# Side-chain edits in a nanobody against archaeal uL24

A proline lies in a loop beside the β-strands of the target, archaeal large ribosomal subunit protein uL24, at a site that mixes small nonpolar side chains with charged ones. The binder is a nanobody. Every structure and binding outcome described here is computed rather than measured.

Target sequence: MKSKQPRKQRKALFTAPLHQRNKQMGAMLSSELTNKHNKNAIPVLVGDTVKVMRGGHRGTEGKVVAVNYKKTTIAVEGVVSTKSDGTEVERPIHPSNVMITKLNLDDAERENILRRTKI

Starting nanobody: EVQLVESGGGLVQPGRSLTLSCAASGFAVEDYNMGWYRQAPGKQRELVAAIGDDGIAYADSVKGRFTISRDNAKNSIYLQMNSLRPEDTALYYCARYDFEDNEFTRVWGQGTQVTVSS

Predicted complex (target, then binder):
Amino acid sequence: MKSKQPRKQRKALFTAPLHQRNKQMGAMLSSELTNKHNKNAIPVLVGDTVKVMRGGHRGTEGKVVAVNYKKTTIAVEGVVSTKSDGTEVERPIHPSNVMITKLNLDDAERENILRRTKI
Amino acid sequence: EVQLVESGGGLVQPGRSLTLSCAASGFAVEDYNMGWYRQAPGKQRELVAAIGDDGIAYADSVKGRFTISRDNAKNSIYLQMNSLRPEDTALYYCARYDFEDNEFTRVWGQGTQVTVSS
Repeated sequence: MKSKQPRKQRKALFTAPLHQRNKQMGAMLSSELTNKHNKNAIPVLVGDTVKVMRGGHRGTEGKVVAVNYKKTTIAVEGVVSTKSDGTEVERPIHPSNVMITKLNLDDAERENILRRTKI
Repeated sequence: EVQLVESGGGLVQPGRSLTLSCAASGFAVEDYNMGWYRQAPGKQRELVAAIGDDGIAYADSVKGRFTISRDNAKNSIYLQMNSLRPEDTALYYCARYDFEDNEFTRVWGQGTQVTVSS
């Protein structure tokens, strides 16, 4: 059994360089975090807590659980739409429409990502 | 062809540990955000942990006790559960996060039962 193209085996072709995609994933920081880190925005990561600032889910706060770098969208736990059959799906949200209220700082990778965005 | 098979559930006493495994087939786990969810009787399915190239998320109720990890060579993700409590009793599901038709969706496994009782 062969695919017509070996796309599953060439995952690097479907993954843009992380540092370029991180710049596209910028989200504003809350006032508290801006003062603490001396930054207005940083790339959003899985594990950050964000608040939706626009649209029908405005005011909903939840953790980021998935990121789509190609479409520049994130999934936030609790930000869901109900389809007509009762199935819930997470609405894709652009990082420009959220505010980070709590940073995921549990490991050194966050520091590396922050360092890459200042190049 | 895409399958997620959970294992490692069982009956354990409070304070003990369990490791859950999720074996994936039909895709490489390193290419997707992956997660563990749980559903207790009478409650909605809730996030336990999520993992991707850009970070790890934990529910507040499990942070510091549970650890999500992945092993790309075995094409699997794991959930190490320490200091188990009766409220951790639930059916635990492995999930792959998909993006289709401009929506985030999830591919689910069948679940593995964890029961914490003395």

Numbering is sequential along each chain and follows no antibody scheme. Initially, Phe99 and Phe104 in the binder's CDR3 both touch that proline, target Pro92, while CDR2 meets target Val65, Tyr69 and Asn104. Each variant is compared with its parent, the best design so far.

1. For this binder, Gly55→Ile is predicted to hinder binding severely. In the parent, this CDR2 glycine only grazes target Val46, and the variant cannot be placed reliably on the target. A branched side chain may lack room here, or the loop may need glycine's backbone freedom.

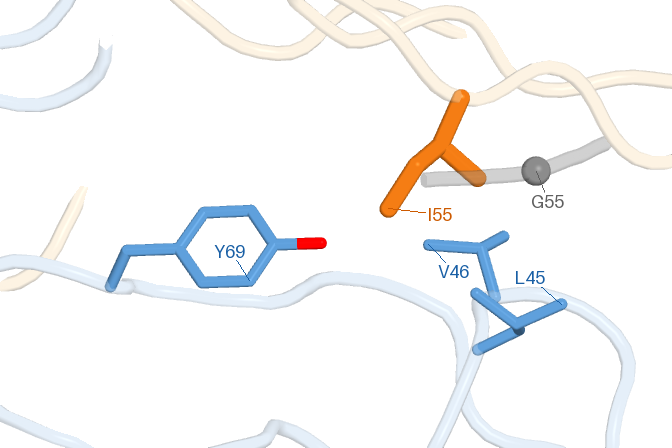
Gly55→Ile, with the old residue in gray, the new side chain in orange, and target Leu45, Val46 and Tyr69 in blue. Each close-up shows one of several predicted models, with close polar atoms joined by dashes; the text goes by what most predictions agree on, which may be fewer bonds.

2. In the Ala50→Met variant, the binder's predicted hold on the target is far weaker. The methyl group of Ala50, in CDR2, rests against target Val65, but methionine yields no dependable binding geometry. The longer chain probably overfills a close fit.

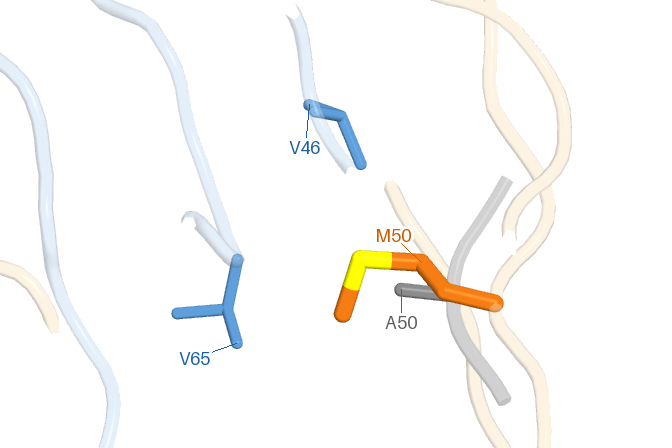
Ala50→Met, with target Val46 and Val65.

3. The binder is modified through Phe104→Glu, and its computed affinity falls sharply. The parent's ring lies against target Ala66, Asn68, Thr73, Ile74, Ala75 and Pro92, while its backbone hydrogen-bonds to that of target Glu90. No convincing complex emerges with glutamate, whose charge is presumably costly to bury on this uncharged patch.

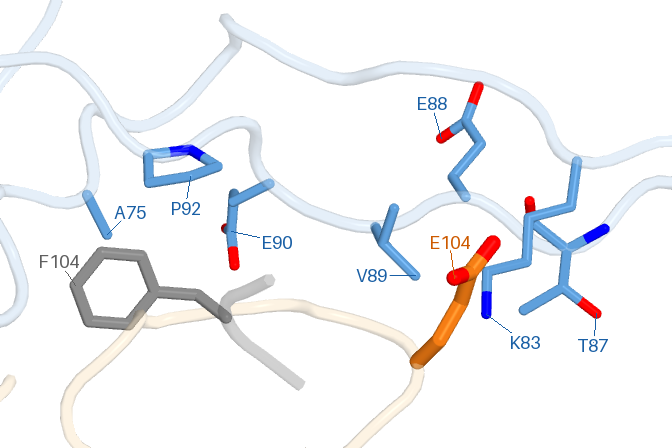
Phe104→Glu laid onto the parent's pose, with target residues including Ala75, Glu90 and Pro92.

4. Together, Asp53→Gly and Phe99→Tyr are predicted to help binding. Binder position 53, in CDR2, makes no persistent contact before or after. Tyr99 keeps the ring's contacts with target Asn68, Lys71 and Pro92 and adds a hydrogen bond to target Thr73, as its hydroxyl allows. Binder Ile56 also gains a backbone-to-backbone hydrogen bond with target Val46. Neither edit can be credited alone, and both pass into the new parent.

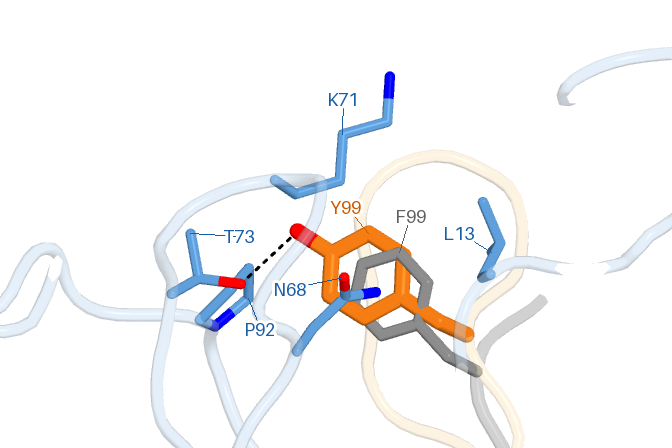
Phe99→Tyr, with target Leu13, Asn68, Lys71, Thr73 and Pro92.

5. In the Ala59→Trp variant, the modelled hold is weaker. The CDR2 alanine scarcely reaches target Lys63, whereas tryptophan lies against target Lys63 and Glu77 and hydrogen-bonds to the latter. However, binder Ala50 leaves target Val65, binder Asp60 loses its salt bridge to target Lys63, and the binder's Ile56 backbone bond disappears. The bulky ring appears to gain its contacts at its neighbours' expense.

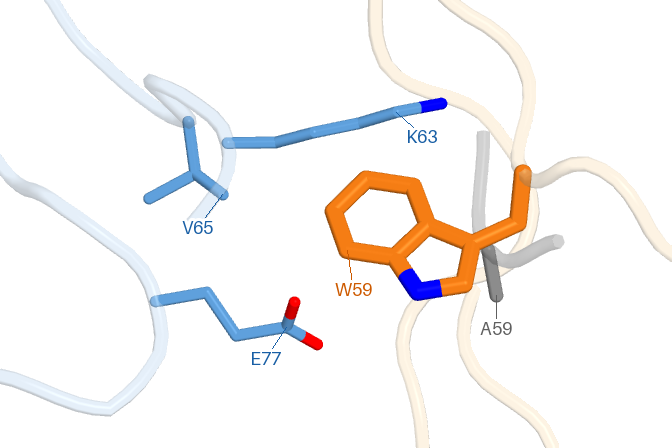
Ala59→Trp, with target Lys63, Val65 and Glu77.

6. The binder is modified through Tyr32→Trp and Gly55→Val, and its predicted affinity falls. Both original residues make only glancing contact. Trp32, in CDR1, now meets target Arg10 and Phe14, Val55 meets target Leu45 and Val46, and salt bridges form elsewhere. Yet binder Ala50 and Asp54 lose their packing, and binder Ile56 its backbone bond. A disturbed CDR2 is a plausible cause, although the edits are not separated.

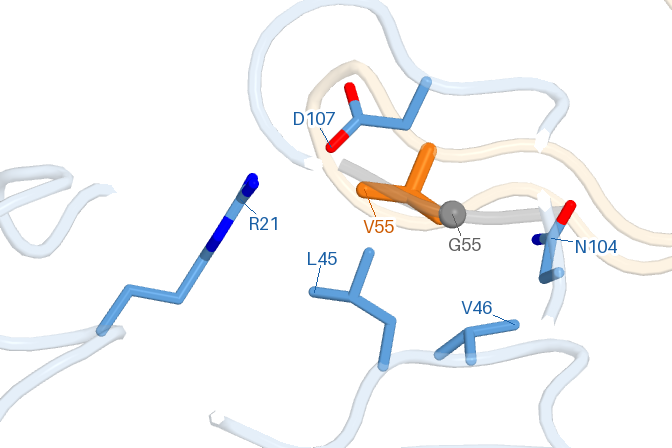
Gly55→Val, with target Arg21, Leu45, Val46, Asn104 and Asp107.

7. For this binder, Tyr32→Asn is predicted to be binding-neutral. Tyrosine only brushes target Lys11 and Phe14, and asparagine makes no lasting contact, so the ring seems to contribute little. The parent keeps Tyr32.

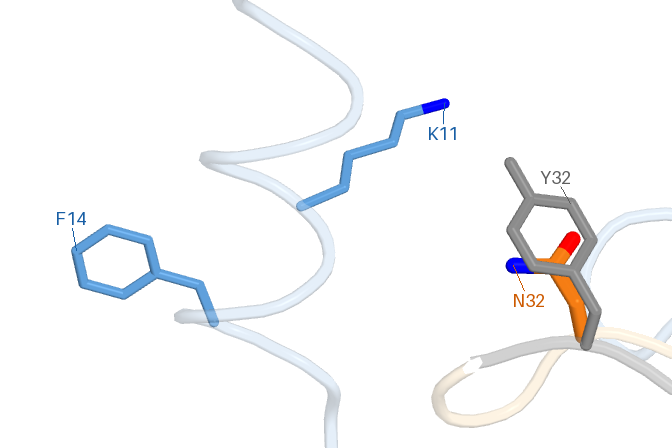
Tyr32→Asn, with target Lys11 and Phe14.

8. In the Phe104→His variant, the computed hold is much weaker. Phenylalanine covers the patch around target Ala66, Ala75 and Pro92, but with histidine the binder's placement becomes uncertain. Aromatic character alone seems insufficient when the ring is smaller and more polar.

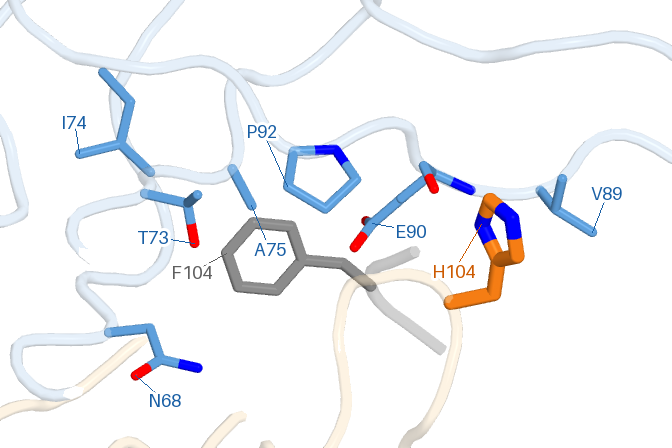
Phe104→His, with target residues including Thr73, Ala75 and Pro92.

9. The binder is modified through Tyr99→Gln, and its expected affinity holds steady. Glutamine stays against target Asn68 and hydrogen-bonds to it through the binder backbone, but gives up target Lys71, Thr73 and Pro92. The new bond may offset these losses, or the lost contacts may matter little. Tyr99 is retained.

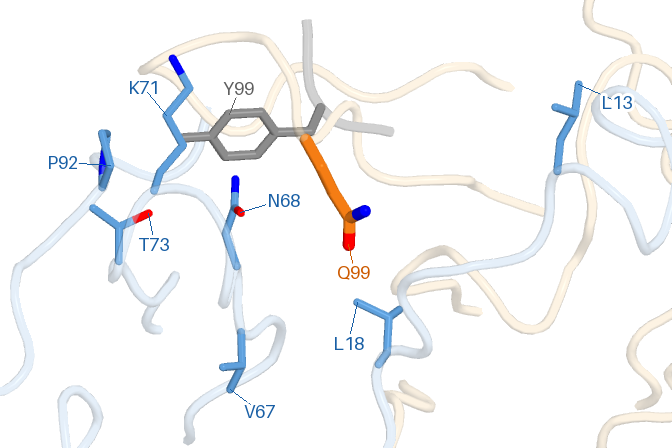
Tyr99→Gln, with target residues including Asn68, Lys71, Thr73 and Pro92.

10. Together, Tyr32→Phe and Phe104→Leu are predicted to hinder binding greatly. Phe32 lacks even tyrosine's faint contacts. Leu104 keeps the packing and backbone bond with target Glu90 but leaves the rest of the patch, and the binder's Ile56 backbone bond is lost. Since binder position 32 tolerates asparagine, leucine is the likelier cause, perhaps because it cannot replace a broad, flat ring.

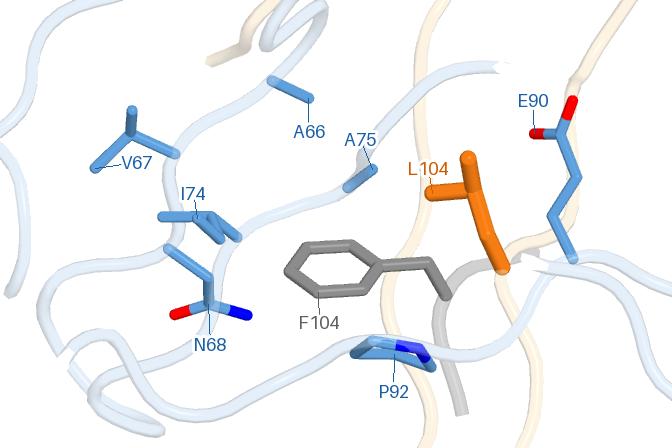
Phe104→Leu, with target residues including Ala66, Ala75, Glu90 and Pro92.

11. In the variant with Asp31→Met and Asp54→Ile, the modelled hold is essentially unchanged. In CDR1, Met31 trades marginal contact with target Phe14 and Thr15 for packing against target Ala12. In CDR2, Ile54 leans on target Leu45, as aspartate does. The added hydrophobic surface brings no apparent gain, and neither edit is kept.

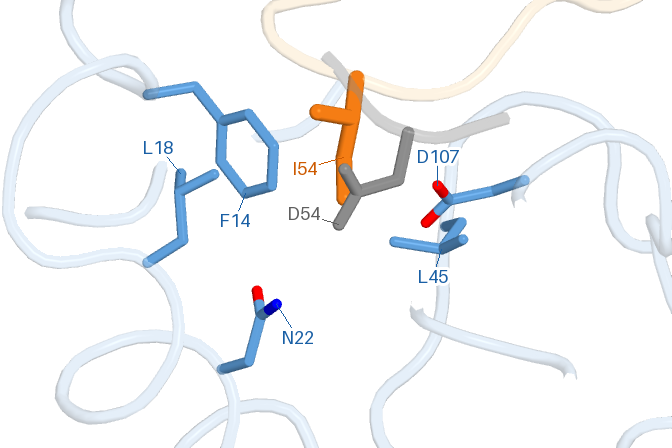
Asp54→Ile, with target Phe14, Leu18, Asn22, Leu45 and Asp107.

12. The binder is modified through Phe104→Trp, and its predicted affinity rises. Tryptophan retains all of phenylalanine's packing partners and reaches target Val67 too. A hydrogen bond to the backbone of target Ile74 replaces the backbone bond with target Glu90. Binder Tyr99 leaves target Asn68 and exchanges its hydrogen bond to target Thr73 for packing. The indole's larger face and NH donor probably explain the gain, and this variant becomes the parent.

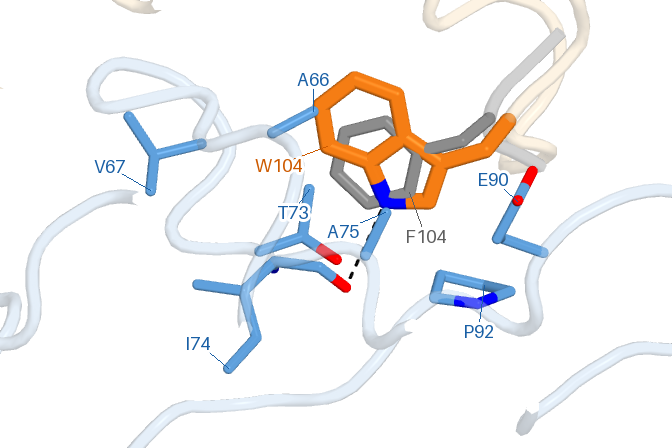
Phe104→Trp, with target residues including Val67, Ile74, Glu90 and Pro92.

13. For this binder, Asp54→Glu is computed to be binding-neutral. In the current parent, aspartate forms a salt bridge with target Arg21, hydrogen-bonds to target Tyr69 and touches target Leu45. Glutamate keeps only the last contact, while the backbone of binder Tyr58 gains a hydrogen bond to target Lys63. Aspartate's polar contacts thus appear replaceable, and the parent stands.

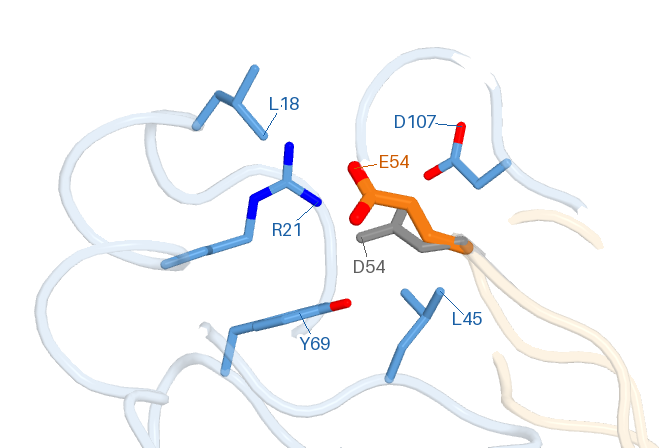
Asp54→Glu, with target Leu18, Arg21, Leu45, Tyr69 and Asp107.

14. In the Asp54→Arg variant, the predicted hold is stronger. Arginine gives up target Arg21 and Tyr69, lies along target Leu45 and Glu109, and forms a salt bridge with target Asp107. The binder's Tyr58 bond appears here too, but it also does with glutamate, so pairing a long cationic side chain with acidic neighbours is the likelier benefit. Arg54 is carried forward.

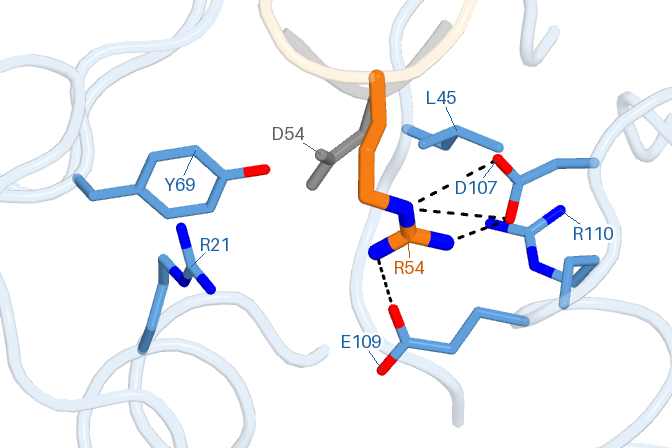
Asp54→Arg, with target residues including Leu45, Asp107 and Glu109.

15. The binder is modified through Gly53→Val, and its computed affinity holds steady. Glycine just skims target Phe14, and valine finds no consistent partner, suggesting that this position does little directly at the interface. Gly53 stays.

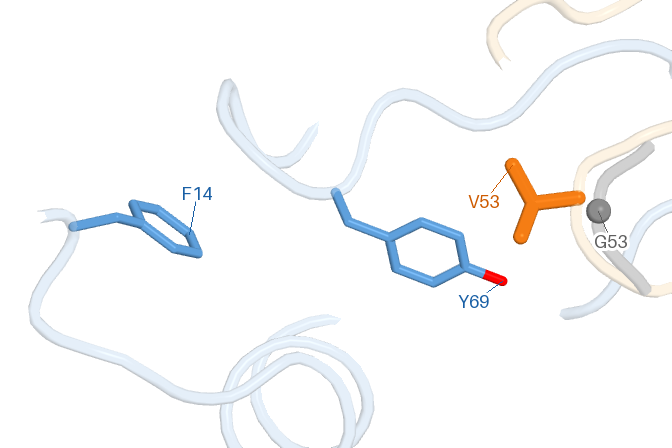
Gly53→Val, with target Phe14 and Tyr69.

16. Together, Asp31→Gly and Trp104→Ser are predicted to hinder binding severely. Gly31 loses aspartate's contact with target Lys11, and Ser104 makes only slight contact with target Val89, Glu90 and Pro92. The binder shifts, and its Glu103 loses a salt bridge to target Lys83. Removal of the indole probably dominates, though the edits are not tested apart.

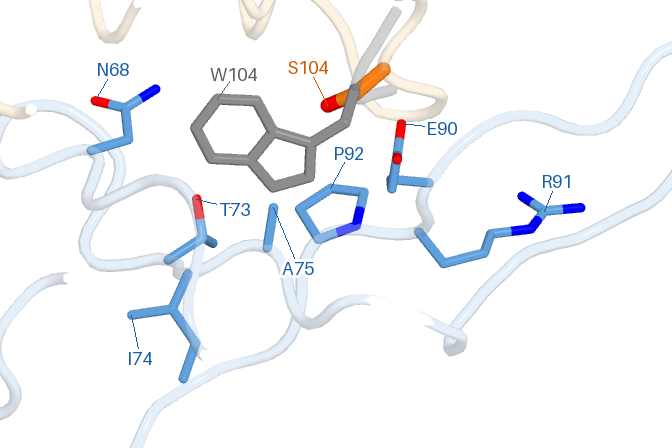
Trp104→Ser, with target residues including Ile74, Ala75, Glu90 and Pro92.

17. In the Gly55→Arg variant, the modelled hold is far weaker. Where glycine makes only light contact, arginine presses against target Leu45 and Val46 and forms a salt bridge with target Asp107. However, binder Arg54 leaves target Leu45, the binder's Ile56 backbone bond breaks, and binder Arg96 approaches the like-charged target Arg10. As with isoleucine and valine, a side chain here seems to unseat CDR2.

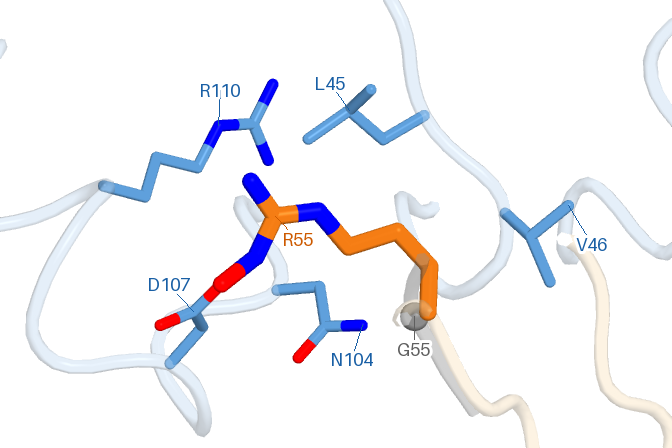
Gly55→Arg, with target Leu45, Val46, Asn104, Asp107 and Arg110.

The best design is variant 14, which carries Asp53→Gly, Asp54→Arg, Phe99→Tyr and Phe104→Trp. It is predicted to bind far better than the starting nanobody, and its interface is modelled with confidence.

Final nanobody: EVQLVESGGGLVQPGRSLTLSCAASGFAVEDYNMGWYRQAPGKQRELVAAIGGRGIAYADSVKGRFTISRDNAKNSIYLQMNSLRPEDTALYYCARYDYEDNEWTRVWGQGTQVTVSS

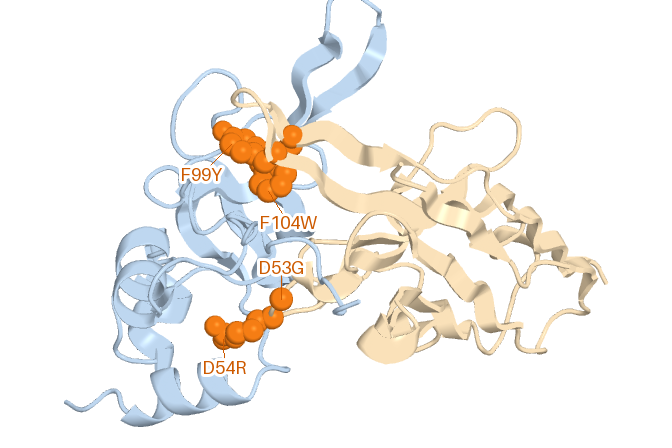
The final complex, with the target in pale blue, the binder in pale orange, and side chains that differ from the start as orange spheres.

Against this target, the predictions favor above all a large aromatic side chain at binder position 104, covering the patch around target Ala66, Ala75 and Pro92. Tryptophan leads phenylalanine, and every variant with a smaller or charged residue there fares much worse. In CDR2 they favor a small Ala50 against target Val65, arginine at 54 to reach target Asp107, and glycine at 55, beside the backbone bond from binder Ile56 to target Val46. Binder position 99 accepts tyrosine or glutamine, and positions 31, 32 and 53 each tolerate some change. The predictions argue against added bulk at binder positions 50, 55 and 59, where any new contacts come with the loss of existing ones.